Reshaping a nanobody against a rhodanese-related sulfurtransferase

The starting design is a 126-residue nanobody (VHH) modelled against a rhodanese-related sulfurtransferase from Planctomycetia, possibly just one domain of it. Nothing is measured in a lab; every structure and outcome is computed. Numbering runs sequentially along each chain, not by an antibody scheme.

Target: MPDSLDRLQQWYQSHCNGQWEHSNGVSIETLDNPGWSLRIDLSGTEYSGRKLDRIDNGISSAKRTWTARWIENDQFCAAGGPSTLPSLIESFFEWADSQ

Starting design: QVQLVESGGGLVQAGDSLRLSCAASGRTFSRYSMGWFRQALGKEREFVAVINPSGSRAYYTDSVKGRFTISRDNAKNTVYLQMNSLKPEDTAVYYCARIPGFFSADDSIILFVQYWGQGTQVTVSS

The nanobody sits against the target's strands and adjoining loops, mostly through CDR3. Its P100 touches the target's L31, F102 and F112 lie against target W70, and L111 meets target I59 and W66. Polar contacts flank these: binder S104, D106 and S108 engage target R54, binder Y32 and Q114 hydrogen-bond to target E29, and binder V113 and W116 to target D32. Each variant is made from the working design, the best so far, and compared with it.

With F112→H, predicted binding comes out far weaker than for the starting design. The phenylalanine rests on the target's W70 and A79, whereas the histidine variant cannot be placed reliably. A smaller, more polar ring probably suits this nonpolar patch poorly.

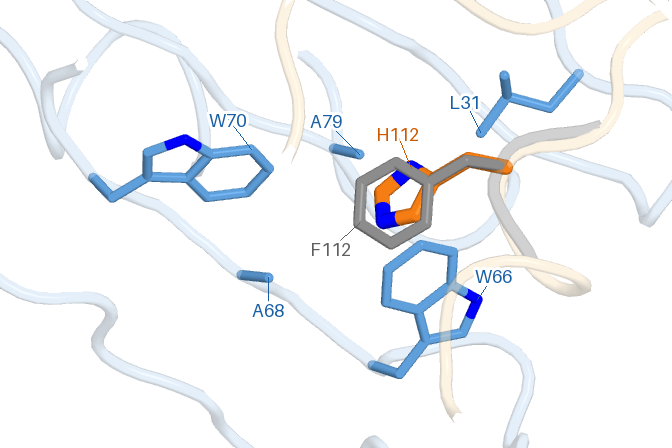
F112→H laid onto the earlier pose near target L31, W66, W70 and A79, with the old side chain gray, the new one orange and target residues blue. In every panel, a dashed line is a polar contact in that particular model; the text goes by what most predictions agree on, which may be fewer bonds.

With P100→F, the binder is predicted to bind more avidly. Proline reaches only the target's L31, while the phenyl ring spreads across target S37, L38, R39, W70 and C77 to A79, plausibly covering strand surface that proline leaves bare. The pose shifts: binder R31 and R98 gain salt bridges to target D41 and E29, while binder Y32 leaves E29 and F102 leaves W70. This becomes the working design.

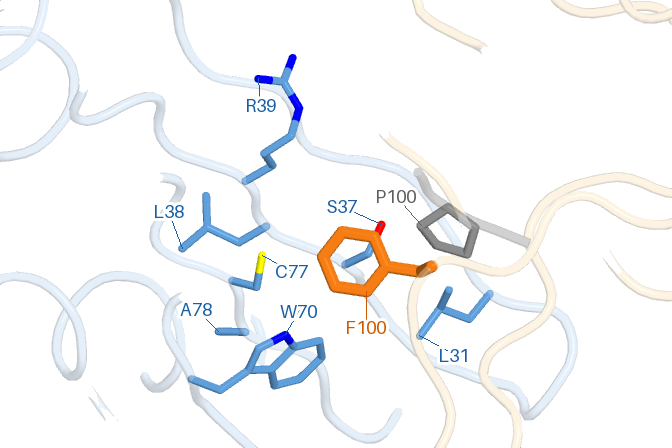
P100→F with target L31, S37, R39, W70 and C77.

The thing to know about F100→A is that it greatly weakens the predicted interaction. The ring's broad contact gives way to a backbone hydrogen bond with target R39. This suggests that the previous gain comes from the ring itself, more than from removing proline.

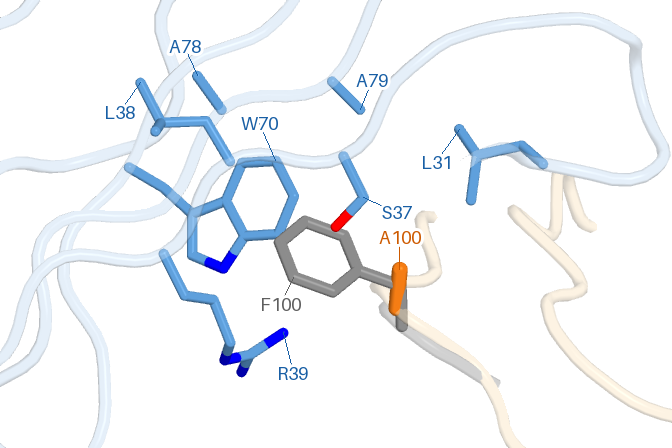
F100→A with target S37, R39, W70 and A79.

Carrying F103→D, the nanobody is predicted to be a far weaker binder. In the working design, this CDR3 phenylalanine lies against the target's R54, I59, A68 and W70. Aspartate makes a salt bridge with R54, but gives up the other partners and sits near the like charge of target D56. The ion pair apparently cannot pay for those costs.

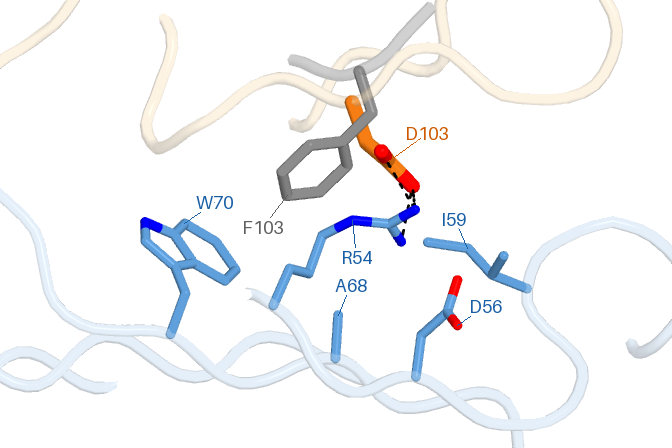
F103→D with target R54, D56, I59 and W70.

With L111→R, the modelled association seems to improve. By now the leucine offers just a backbone hydrogen bond to target N33. Arginine lies along the target's N33, I59 and W66 and hydrogen-bonds to the backbone of I59 and S61, so its long stem and polar tip both appear useful. Elsewhere, binder Y32 regains target E29 and D106 pairs with target R54, though binder R31 loses D41. R111 is carried forward.

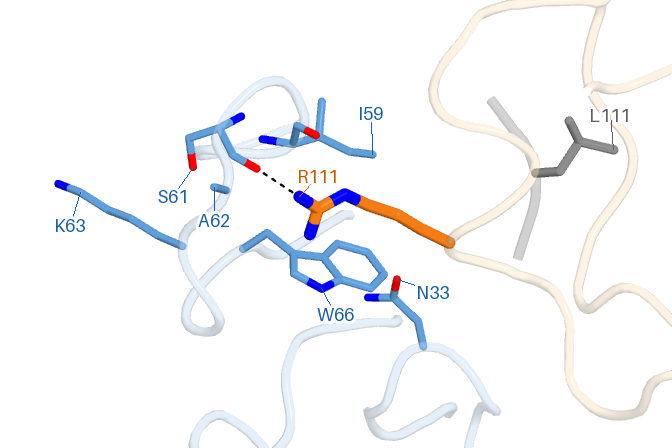
L111→R, the old binder laid onto the new pose, with target N33, I59, S61 and W66.

With F112→I, predicted binding comes out much weaker. In the working design, the ring nestles among the target's R54, I59, W66, A68, W70 and A79; with isoleucine, no dependable arrangement emerges. Being hydrophobic is evidently not enough, and a short, branched side chain probably cannot fill this space.

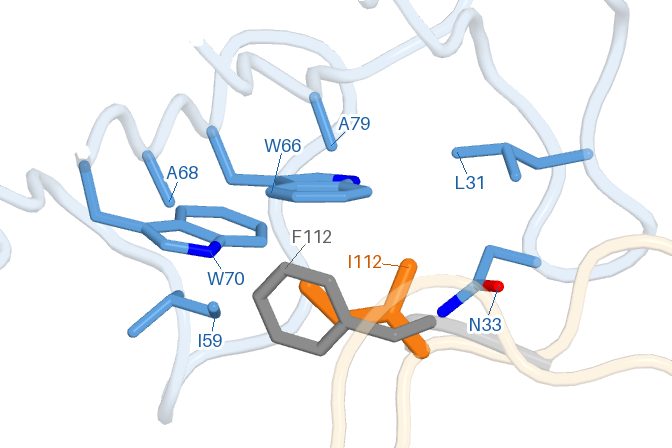
F112→I with target I59, W66, A68, W70 and A79.

With Y32→F + F100→M + G101→I, the binder is expected to bind far less avidly. The variant removes the hydroxyl that bonds to target E29, takes the ring off the strands, and adds bulk where glycine only grazes target W70 and E72. Its placement is too uncertain to read contacts from, and no single replacement can be blamed.

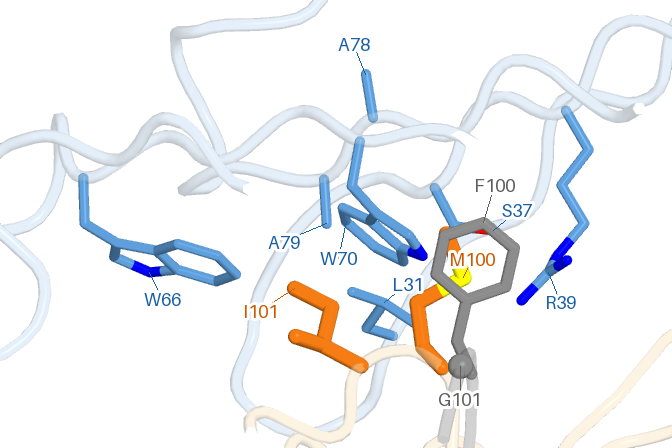
F100→M + G101→I with target S37, R39, W70 and A79.

D106→Q + F112→M + Q114→S weakens the predicted interaction. Position 106 loses its salt bridge to target R54, and serine at 114 loses the hydrogen bond to target E29. Methionine keeps the target's W66, W70 and A79 but misses R54, I59 and A68. Each loss could contribute.

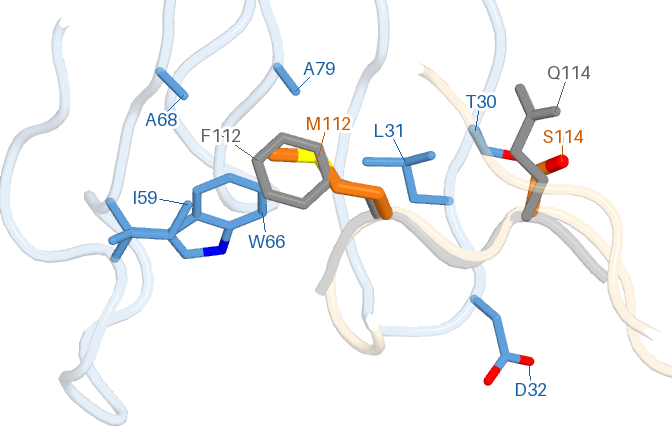
F112→M + Q114→S with target L31, D32, W66 and A79.

Carrying R111→M, the nanobody is predicted to be a weaker binder. Methionine is long but cannot donate arginine's hydrogen bonds to the target backbone, and it only brushes target N33. The pose shifts, and binder Y32, F102 and D106 lose polar contacts. Arginine's tip may be what holds its stem in place.

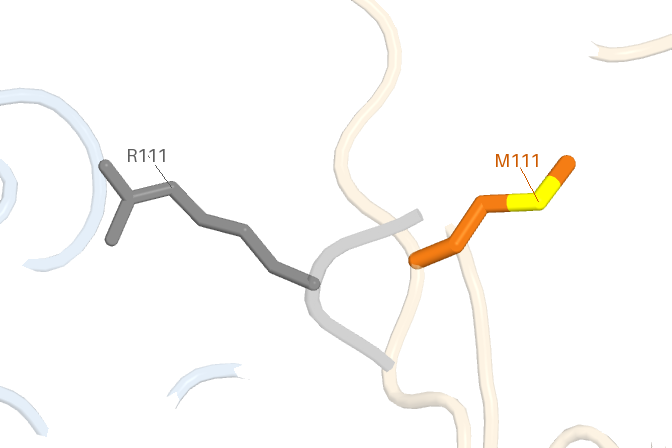
R111→M, the old binder laid onto the new pose, with no target residue close enough to draw.

With F100→L, the predicted association deteriorates. Leucine touches the target's L31 and W70 but lacks the ring's contacts with S37, R39, C77 and A79. Binder Y32 and R98 also let go of target E29, and new backbone bonds to target N33 and D32 apparently do not compensate.

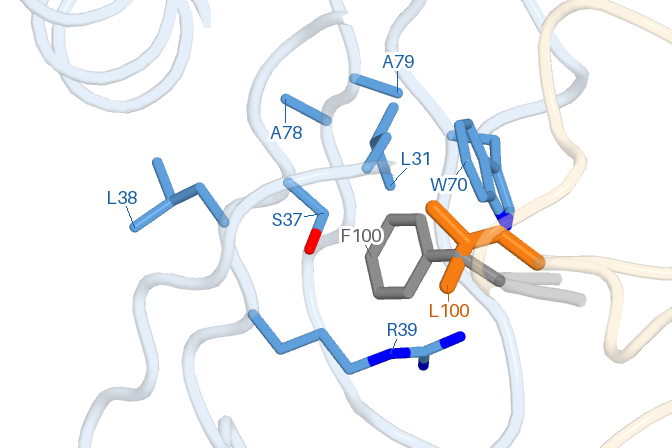
F100→L with target L31, S37, R39 and W70.

With F100→I, computed binding again comes out weaker than for the working design. Isoleucine likewise reaches only target L31 and W70, with the same losses at E29. Both aliphatic residues fare less badly than alanine, so bulk probably helps, but a flat ring seems to span these strands better.

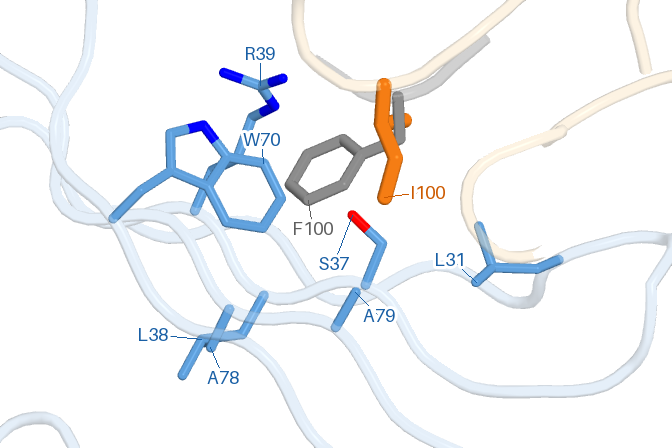
F100→I with target L31, S37, R39 and W70.

With R57→S + S108→F + Q114→H, the binder is predicted to bind more avidly. Position 57, in CDR2, has no lasting target contact before or after. At 108, a hydrogen bond to target R54 is traded for a ring against the target's I59 and S60. Histidine at 114 gives up target E29, but lies against L31, hydrogen-bonds to S37 and pairs backbone to backbone with D32. Binder R31 also recovers its salt bridge to target D41. The credit cannot be divided, and all three replacements enter the working design.

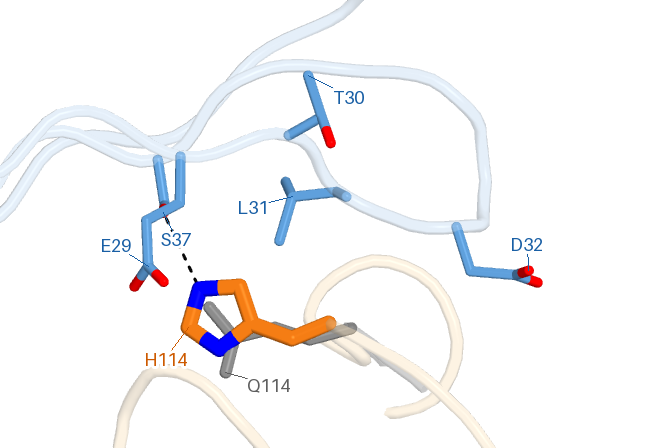
Q114→H with target E29, L31, D32 and S37.

R111→N sharply weakens the modelled interaction. Asparagine makes only a backbone hydrogen bond to target N33, and binder F108 comes away from the target's I59 and S60. Taken with leucine and methionine, this suggests that the position needs both reach and a hydrogen-bonding tip.

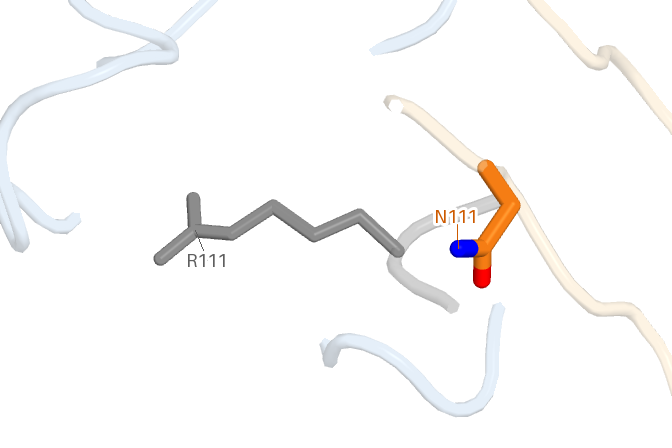
R111→N, the old binder laid onto the new pose, with no target residue near enough to show.

Carrying F100→Y + G101→L + V113→Q, the nanobody is expected to be a much weaker binder. The variant adds a hydroxyl to the ring on the strands, enlarges the glycine, and changes a residue whose backbone pairs with target D32. No trustworthy complex results, so the contacts offer no explanation, and tyrosine cannot be judged separately.

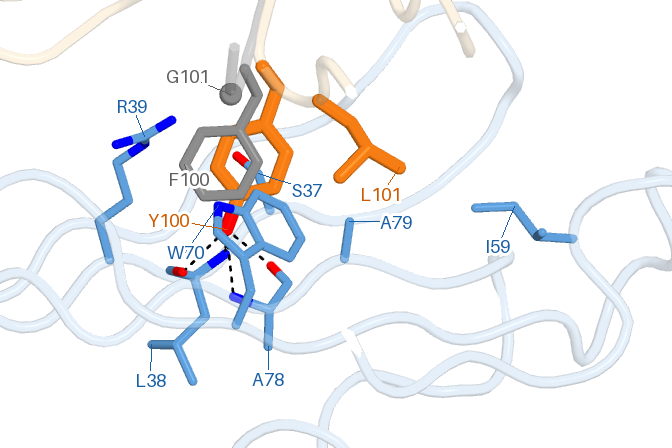
F100→Y + G101→L with target S37, R39, W70 and A79.

With F112→T, the modelled association seems to deteriorate. Threonine only skims the target's L31 and A79, abandoning the ring's contacts around W66 and W70. Binder F108 picks up target R54 and A68, which may cushion the loss, though the contacts do not settle why threonine fares less badly than histidine or isoleucine.

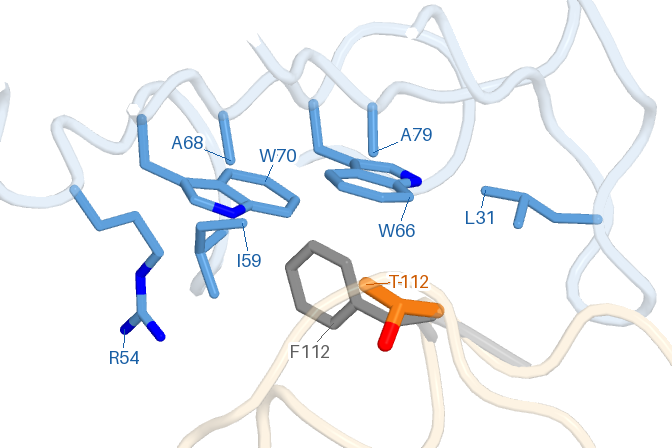
F112→T with target L31, W66, W70 and A79.

With G101→P, predicted binding comes out far weaker. Glycine hardly engages the target, while proline gains contact with target R39 and binder R111 slips off target I59. So small a change in contacts explains little. Proline may deny the loop a backbone shape that glycine allows.

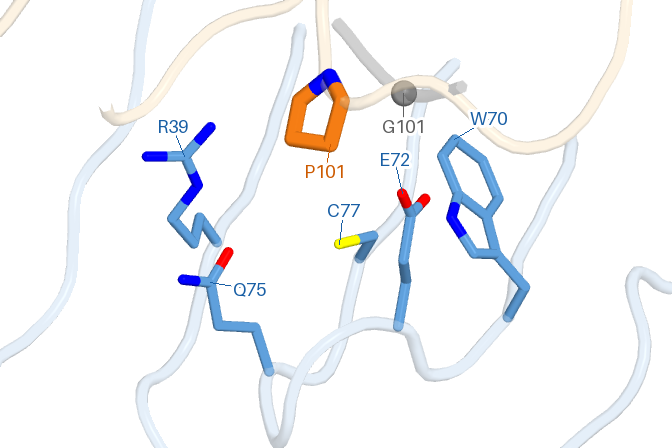
G101→P with target R39, W70 and E72.

With G101→Y, the binder is again expected to bind far less avidly. Tyrosine reaches the target's R54 and W70, while binder F112 loses R54. Added contact does not help here, and every variant replacing this glycine fares badly, so its small size or flexibility probably lets the neighbouring rings settle.

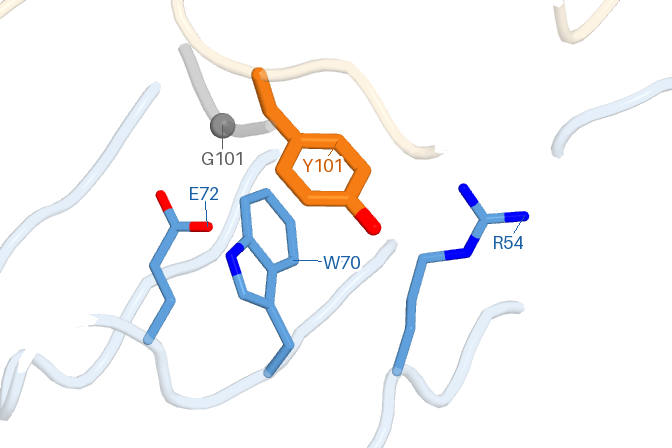
G101→Y with target R54, W70 and E72.

The best design overall carries R57→S + P100→F + S108→F + L111→R + Q114→H. It is predicted to bind far better than the start, with a confidently modelled interface.

Final design: QVQLVESGGGLVQAGDSLRLSCAASGRTFSRYSMGWFRQALGKEREFVAVINPSGSSAYYTDSVKGRFTISRDNAKNTVYLQMNSLKPEDTAVYYCARIFGFFSADDFIIRFVHYWGQGTQVTVSS

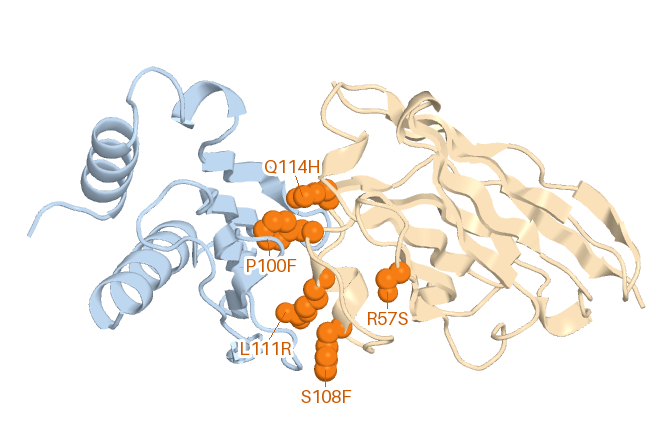
The whole final complex, target pale blue and binder pale orange, with side chains that differ from the start as orange spheres.

For this target, the predictions favor a CDR3 that lays phenylalanines around the target's W70: F100 across the strands at S37, R39, C77 and A79, F103 against R54, and F112 toward I59, W66 and A68. They favor glycine at binder position 101, and at 111 an arginine long enough to lie along target W66 and bond to the backbone of I59 and S61.

Around that core, the favored design pairs binder Y32 and R98 with target E29, R31 with D41, D106 with R54, and V113, H114 and W116 with D32, although these contacts are not tested singly. F108 and H114 are supported only as a set with S57. The predictions argue against aliphatic or small polar substitutes for the core rings, histidine at 112, an acid at 103 beside target D56, bulk or rigidity at 101, and a short or purely nonpolar side chain at 111.